# Mutations in a minibinder against an HTH luxR-type domain-containing protein

The target is an HTH luxR-type domain-containing protein from Hyphomicrobiales.

Target sequence: MTMLKMNSDVCQLRAEEERILASFTRRLIEIAAVSGARGTGTSATDALNTMRLPAIAVDRRGLIVDVNAAADAVFDNDVKIKDKRLFVRDLEARALLKAALDELANSAKLKSLIAEPIIIQRPDKLPVILRIWPFEGAARSSEQDVHALLTLNALGPKPGPPAEILAKTFRLTPSEAKLACIIARGAPPQIAARELKISRETARNQLKSVFAKTDTHRQSELVALLLQVE

Starting binder sequence: SLAMMRRVLLGWFRRELSNVDPARVDPVFREADSAFREAERLARHGGTPEEFRRAERRLDAVIEALEALSAESAEIRRQQ

Structure prediction before any mutation:
Amino acid sequence: MTMLKMNSDVCQLRAEEERILASFTRRLIEIAAVSGARGTGTSATDALNTMRLPAIAVDRRGLIVDVNAAADAVFDNDVKIKDKRLFVRDLEARALLKAALDELANSAKLKSLIAEPIIIQRPDKLPVILRIWPFEGAARSSEQDVHALLTLNALGPKPGPPAEILAKTFRLTPSEAKLACIIARGAPPQIAARELKISRETARNQLKSVFAKTDTHRQSELVALLLQVE
Amino acid sequence: SLAMMRRVLLGWFRRELSNVDPARVDPVFREADSAFREAERLARHGGTPEEFRRAERRLDAVIEALEALSAESAEIRRQQ
């Protein structure tokens, strides 16, 4: 009895921790959307387009109200707009998307709707990773009926982000930004050291500083983060 | 991961707020970094319910400050 109660309490606290962090991320997205609309007359998806993040805004019924230019580059026969909705050919991903959008209309479950990725399989291409970012207080959007953003990440080879953008985004020194660019291409630290004409020890120290400034702990985590920056 | 997305968004915000006085912006981002790291530490290692509530209040304060700075940035752009 006591052991089961203690385990349940631990699980409850961990779920609350994840809810707090997810809520913070969602509120940041909402502010970015409002800031973009307020400052430039742009939509929420236009704000995310400056970061080259493919994004689609939907209402409570899942009807598309806005699409950014980055999202257009992802569309193909397997992932496209059909009848003002996001069409996903992969039947399993389609069912997950429908279930997630149906949950969006249920306000009692907003805090449990953590943006778990939906993996959209494509027969002739690498998958697309879909995330759903529900808005709190849909009335805060300039479009008033926007209830969520859908983000799309098409897996595959991508050009690395410019060093200037990385430096500004993560407050890296010029040297750190140049190293980060090379790492973002998937190059090992030894190759980066050679390209920058620095010692392996110097490259390791700079990479350690980049990890600290990006709050990442492994190179694979860092590469994944850097490739999301446009 | 959610942590990566938060860091990317905060970087974007710093760029968007570049037209606001750094003396007003920098403290907000320092608090954001501190509050975020504390929340992640509590998530990894556990904490008391009071520690989590305090972390949540810190993050709420950061959100409110970012909203205010964003509104100020937008007003500055309108005047230019």
């Amino acid at each position: 009895m006591t052991m089961l109660k203690m385990n349940s309490d631990v699980c409850q606290l961990r779920a609350e921790e994840e809810r707090i962090l997810a809520s913070f991320t969602r509120r940041l997205i909402e502010i970015a959307a409002v800031s973009g609309a307020r400052g430039t007359g742009t939509s929420a998806t236009d704000a995310l387009n400056t970061m080259r993040l493919p994004a689609i805004a939907v209402d409570r019924r899942g009807l598309i109200v806005d699409v950014n230019a980055a999202a257009d580059a992802v569309f193909d026969n397997d992932v496209k707009i059909k009848d003002k909705r996001l069409f996903v050919r992969d039947l399993e991903a389609r069912a997950l998307l429908k279930a997630a959008l149906d949950e969006l209309a249920n306000s009692a479950k907003l805090k449990s709707l953590i943006a778990e990725p939906i993996i959209i399989q494509r027969p002739d291409k690498l998958p697309v990773i879909l995330r759903i970012w529900p808005f709190e207080g849909a009335a805060r959007s300039s479009e008033q009926d926007v209830h969520a953003l859908l983000t799309l990440n098409a897996l595959g080879p991508k050009p690395g982000p410019p060093a200037e953008i990385l430096a500004k985004t993560f407050r890296l020194t010029p040297s750190e930004a140049k190293l980060a660019c090379i790492i973002a291409r998937g190059a090992p630290p030894q190759i980066a050291a050679r390209e920058l004409k620095i010692s392996r020890e110097t490259a390791r120290n700079q990479l350690k500083s980049v990890f600290a400034k990006t709050d990442t702990h492994r190179q694979s985590e860092l590469v994944a983060l850097l490739l999301q920056v446009e | 991961s959610l942590a990566m997305m938060r860091r990317v968004l905060l970087g974007w915000f710093r760029r968007e707020l570049s037209n606001v006085d750094p003396a007003r912006v920098d403290p907000v981002f320092r608090e954001a970094d501190s509050a975020f790291r504390e929340a992640e530490r509590l998530a990894r290692h556990g904490g008391t319910p009071e520690e989590f509530r305090r972390a949540e209040r810190r993050l709420d304060a950061v959100i409110e400050a970012l909203e205010a700075l964003s509104a100020e940035s937008a007003e500055i752009r309108r005047q230019q």

All structures and outcomes here are computational predictions, judged at the binding interface rather than measured.

## Step 1: E56Y

The starting design is the first incumbent, the best so far, and its Glu56, in helix 3, rests against target Ile20. Swapping in E56Y is predicted to leave a weaker binder. The variant cannot be placed reliably on the target, so its contacts are unknown, though the ring may be too bulky here. Glu56 stays.

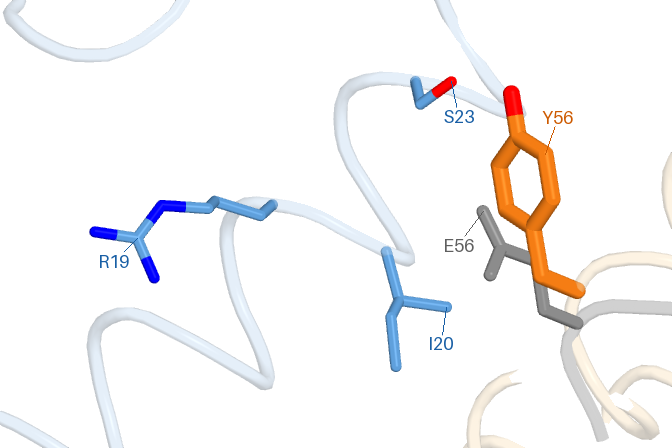
E56Y near target Arg19, Ile20 and Ser23, with the old side chain gray, the new one orange and target residues blue. In every panel, a dashed line is a polar contact in that particular model; some don't hold up in repeat predictions, and the text doesn't count them.

## Step 2: E67L

Further along helix 3, binder Glu67 lies against target Ile31. In the E67L variant, the predicted hold on the target is about the same. Leucine keeps that contact, and binder Glu64 gains a salt bridge to target Arg27. Leucine seems to replace the packing of glutamate's carbon stem without adding much, and the incumbent stands.

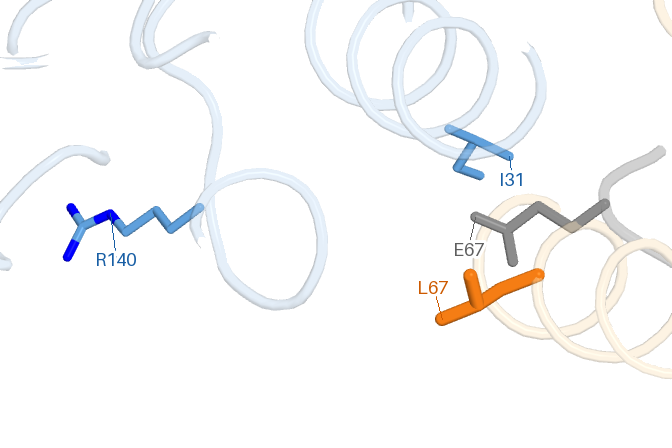
E67L with target Ile31 and Arg140.

## Step 3: L2E

Binder Leu2, at the start of helix 1, touches target Ala22 and Trp133. For L2E, the prediction is that binding holds. Glutamate keeps both contacts, adds target Thr25 and hydrogen bonds to the backbone of Ala22. The cost of partly burying a charge may cancel these additions. Leu2 is retained.

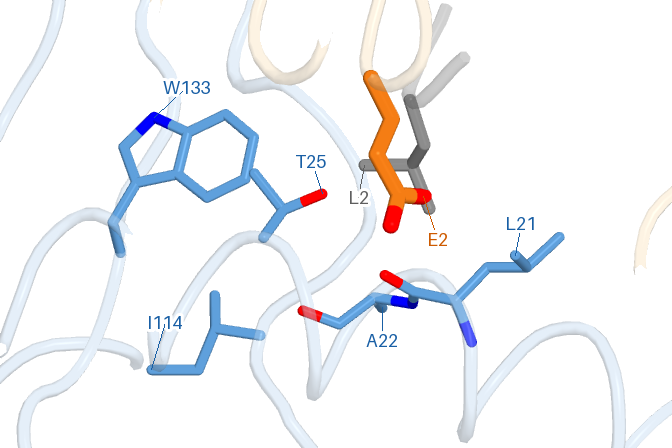
L2E with target Ala22, Thr25 and Trp133.

## Step 4: W12T

Trp12 in binder helix 1 fits against target Ala32, Ala47 and Met51 and hydrogen bonds to Thr50. Introducing W12T is expected to weaken the binder. No dependable bound arrangement emerges, but threonine is probably too small to span the surface that the indole ring covers. Trp12 stays.

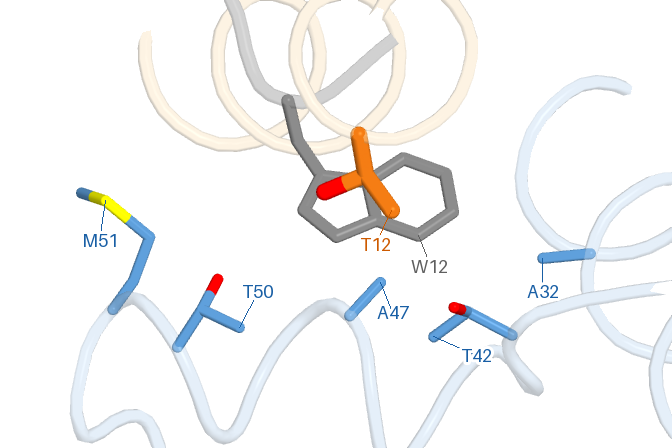
W12T with target Ala32, Ala47, Thr50 and Met51.

## Step 5: D60W

Asp60 in binder helix 3 forms a salt bridge with target Arg27. In the D60W variant, the modelled hold is far stronger. Tryptophan lies against target Ser23 and Arg27, while binder Glu67 takes over the salt bridge. Binder Arg44 also gains a backbone hydrogen bond to target Arg14.

Arginine offers both a charge and a long surface for packing, so the benefit may come from engaging both at once. D60W joins the incumbent.

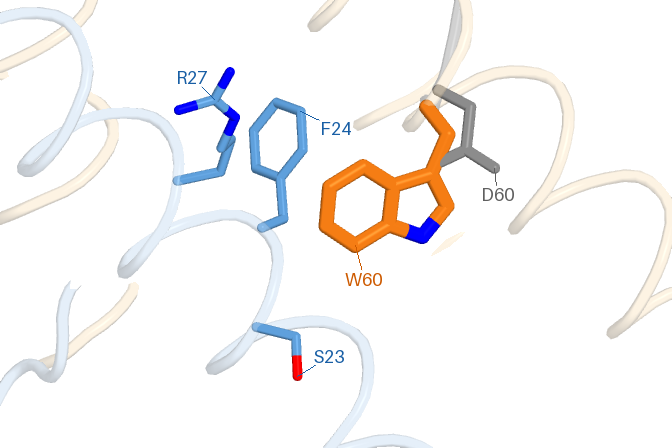
D60W with target Ser23, Phe24 and Arg27.

## Step 6: V8K

Val8 in binder helix 1 contacts target Met51. With V8K, predicted binding improves. Lysine reaches target Leu53 as well as Met51, although binder Leu10 loses touch with target Leu28. The likely advantage is length, since lysine's carbon chain can cover nonpolar surface while its tip stays in polar surroundings. The incumbent becomes V8K+D60W.

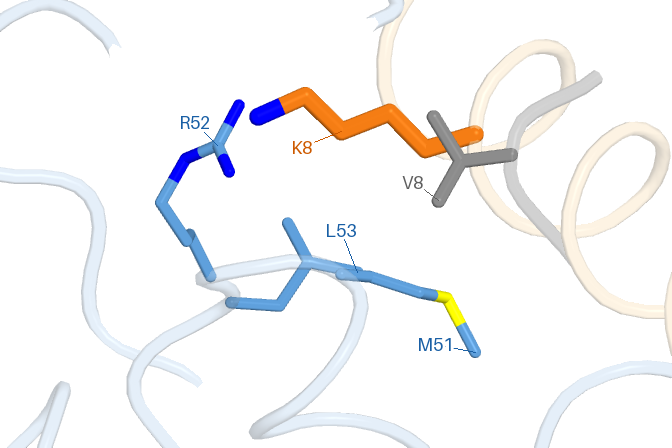
V8K with target Met51, Arg52 and Leu53.

## Step 7: M5N

Met5 in binder helix 1 nestles against target Thr25 and Trp133. Swapping in M5N is predicted to leave a far weaker binder. Asparagine loses both partners and only grazes target Leu53. A short polar amide seems a poor substitute for a flexible nonpolar chain beside an aromatic ring. Met5 is kept.

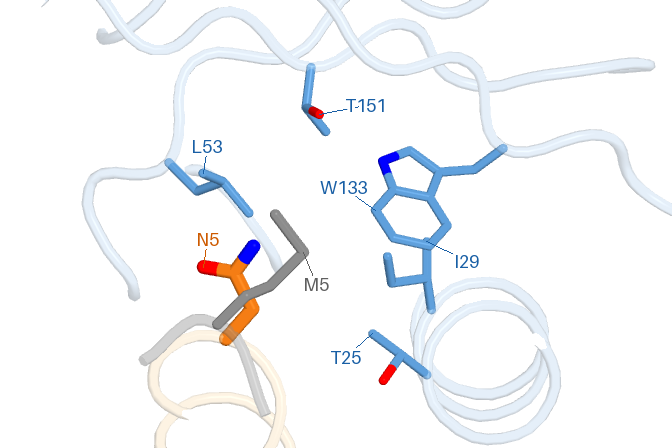
M5N with target Thr25, Leu53 and Trp133.

## Step 8: E56D

This mutation shortens binder Glu56, which contacts target Ile20, by one carbon. In the E56D variant, the computed hold is weaker. Aspartate still touches Ile20; elsewhere, binder Trp60 loses target Ser23 and binder Leu10 regains target Leu28.

These contacts do not clearly explain the decline. Since tyrosine also fares worse, the site may prefer glutamate's combination of reach and charge. Glu56 stays.

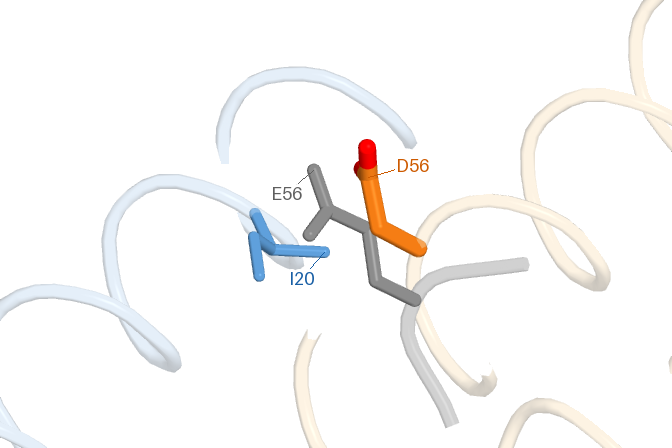
E56D with target Ile20.

## Step 9: E67V

Binder Glu67 now pairs with target Arg27 as well as touching Ile31. For E67V, the prediction is that binding worsens sharply. Valine keeps Ile31 but loses the salt bridge, and the binder shifts. Its Leu2 and Met5 leave target Trp133, with Leu2 moving to target Glu17 and Leu21.

Leucine is tolerated here in step 2, where Asp60 still pairs with Arg27. The charge at position 67 may matter more once Asp60 is gone, though valine's poorer fit to helices could also contribute. The incumbent stands.

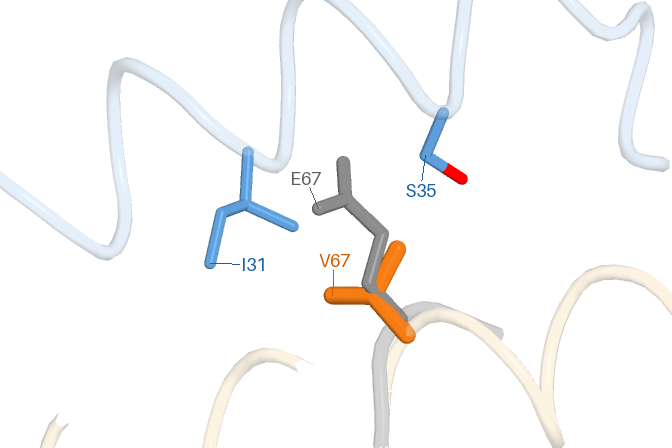
E67V with target Ile31 and Ser35, the old binder laid onto the new pose.

## Step 10: E40R

Glu40 in binder helix 2 only brushes target Leu21. Introducing E40R is expected to give a stronger binder. Arginine lies along target Glu17 and forms a salt bridge with it, so complementary charge is the likely benefit.

Elsewhere, binder Leu10 gains target Phe24 and Leu28, and binder Phe52 gains target Glu16. Some contacts lapse, including binder Trp12's hydrogen bond to target Thr50 and binder Trp60's contact with target Ser23. The incumbent becomes V8K+E40R+D60W.

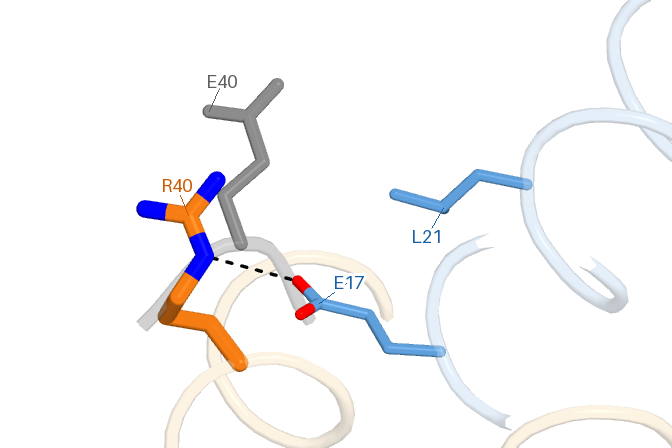
E40R with target Glu17 and Leu21.

## Step 11: F13R

Phe13 in binder helix 1 covers target Leu28, Ile31 and Ala32. In the F13R variant, the predicted hold is far weaker. Its placement is too uncertain to show new contacts, but this nonpolar patch probably offers nothing to offset the burial of a charge. Phe13 stays.

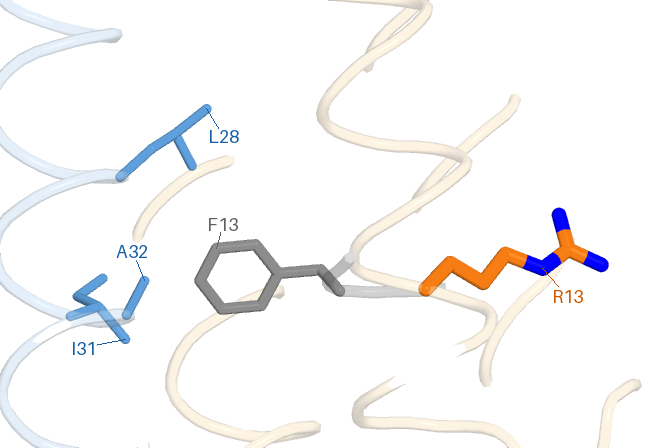
F13R with target Leu28, Ile31 and Ala32, the variant laid onto the earlier design's pose.

## Step 12: L2I

In the incumbent, Leu2 meets target Ala22, Arg131 and Trp133. With L2I, computed binding holds about level. Isoleucine keeps these partners and adds target Thr25, while binder Arg15 loses its salt bridge to target Glu230. Together with L2E, this suggests a tolerant position at the helix end. Leu2 is retained.

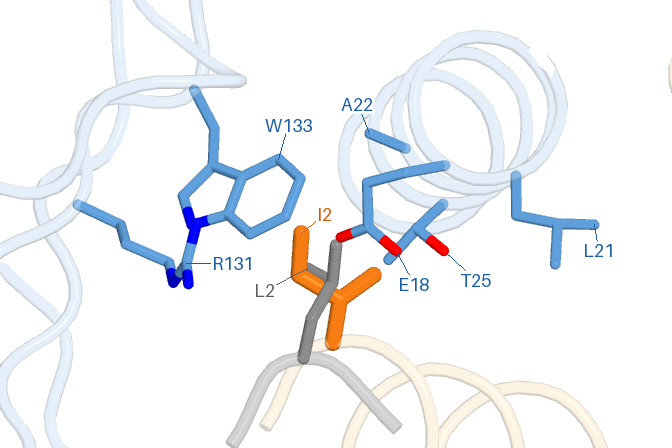
L2I with target Ala22, Thr25, Arg131 and Trp133.

## Step 13: L42V

Leu42 in binder helix 2 makes only glancing contact with target Leu13. Swapping in L42V is predicted to leave about as good a binder. Valine has no consistent target contact; binder Arg44 gains a salt bridge to target Glu17, and binder Leu10 loses target Phe24. Position 42 probably contributes little either way, and the incumbent stands.

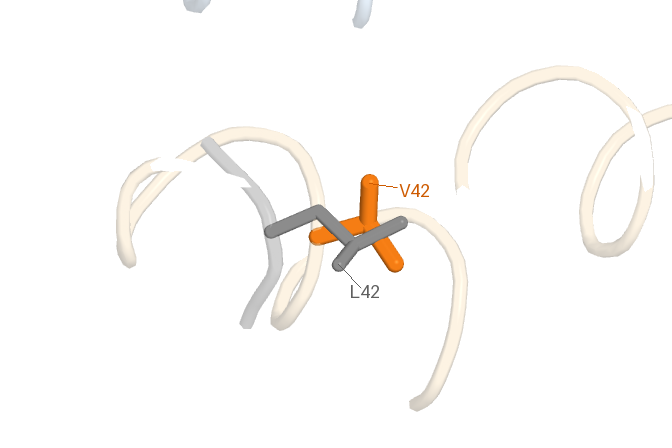
L42V, with no target residue close enough to be drawn.

## Step 14: F36P

Phe36 in binder helix 2 leans on target Leu21 and Phe24. In the F36P variant, the modelled hold is essentially unchanged. Proline keeps Leu21, but both it and binder Leu10 are out of contact with Phe24. The contacts do not explain this tolerance, and proline commonly disrupts helices, so the result deserves caution. Phe36 stays.

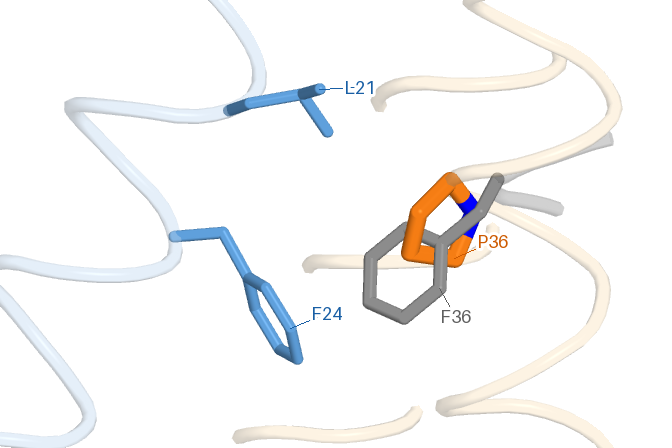
F36P with target Leu21 and Phe24.

## Step 15: S70Q

Ser70 in binder helix 3 just reaches target Ser35. For S70Q, the prediction is that binding holds. Glutamine hydrogen bonds to Ser35, but binder Phe13 loses target Ala32, and binder Arg40 comes near the like-charged target Arg14. Gains and losses may cancel, and the mutation is not carried forward.

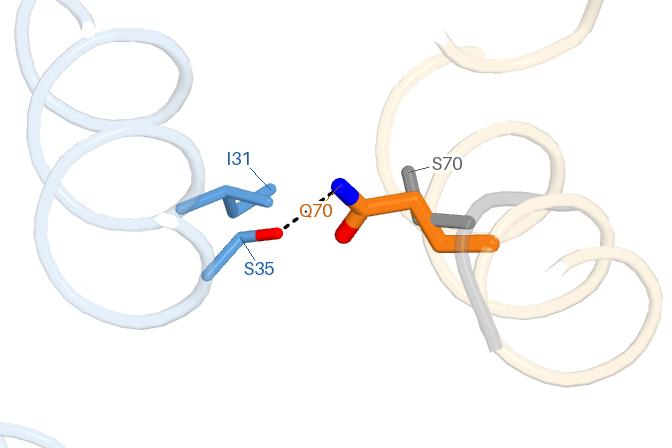
S70Q with target Ile31 and Ser35.

## Step 16: K8L

Binder Lys8 lies across target Met51 and Leu53, and in this incumbent also hydrogen bonds to the backbone of Met51. Introducing K8L is expected to weaken the binder. Leucine only skims both residues, and the hydrogen bond is gone. Valine and leucine both trail lysine, suggesting that reach and a polar tip matter more here than hydrophobicity. Lys8 stays.

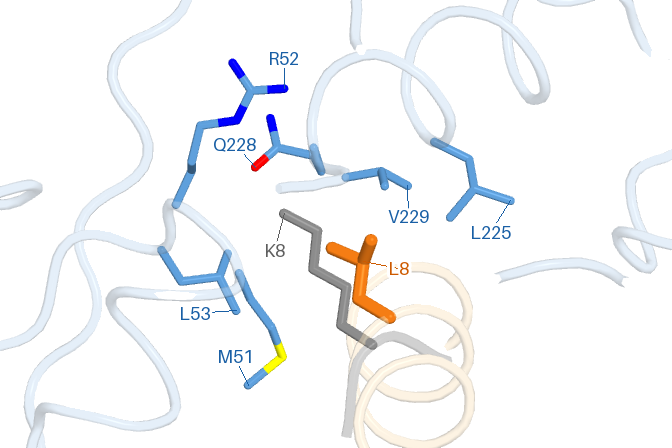
K8L with target Met51, Arg52 and Leu53.

## Step 17: L59K

Leu59 in binder helix 3 sits against target Phe24. In the L59K variant, the predicted hold is far weaker. Lysine still touches Phe24 and adds a hydrogen bond to target Ser23. However, binder Leu10 loses Phe24, and the salt bridges from binder Arg15 and Arg40 to target Glu230 and Glu17 disappear.

A charge within this nonpolar cluster plausibly unsettles more than a hydrogen bond can repay. Leu59 is kept.

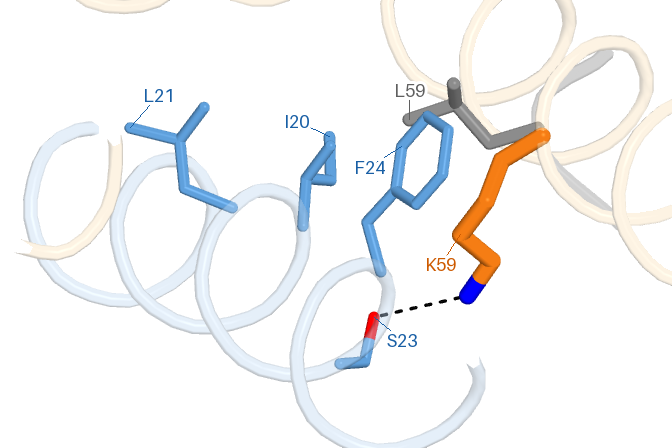
L59K with target Ile20, Ser23 and Phe24.

## The final design

The best design overall is V8K+E40R+D60W. It is predicted to bind far better than the start, and its interface is modelled with confidence.

Final binder sequence: SLAMMRRKLLGWFRRELSNVDPARVDPVFREADSAFREARRLARHGGTPEEFRRAERRLWAVIEALEALSAESAEIRRQQ

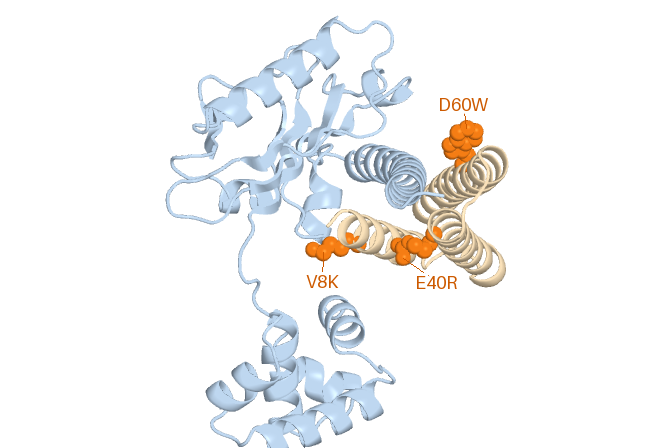
The whole final complex, with the target pale blue, the binder pale orange and the side chains that differ from the start as orange spheres.

## What this target wants from a binder

The predictions favor nonpolar cover for the target's helical surface around Phe24, Leu28, Ile31 and Ala32, extending to Met51 and Trp133. On the binder, that means aromatic rings at positions 12 and 13, methionine at 5 and leucine at 59. Binder Leu9, Leu10, Val62 and Ile63 share this surface, though no mutation tests them.

Around that core, the predictions favor long side chains with suitable tips: binder Lys8 for target Met51 and Leu53, binder Arg40 for target Glu17, and binder Glu67 for target Arg27. Binder Glu56 touches target Ile20 and, in the final model, pairs with target Arg19. Tryptophan at binder position 60 gives the largest predicted gain, yet it is not among the final model's main contacts, so its effect may be partly indirect.

Binder positions 2, 36, 42 and 70 accept the mutations tried without predicted benefit. The changes to avoid are those that shrink the core side chains, put charge on the nonpolar patch, replace Glu56 with a shorter or bulkier residue, or leave target Arg27 without an acidic partner.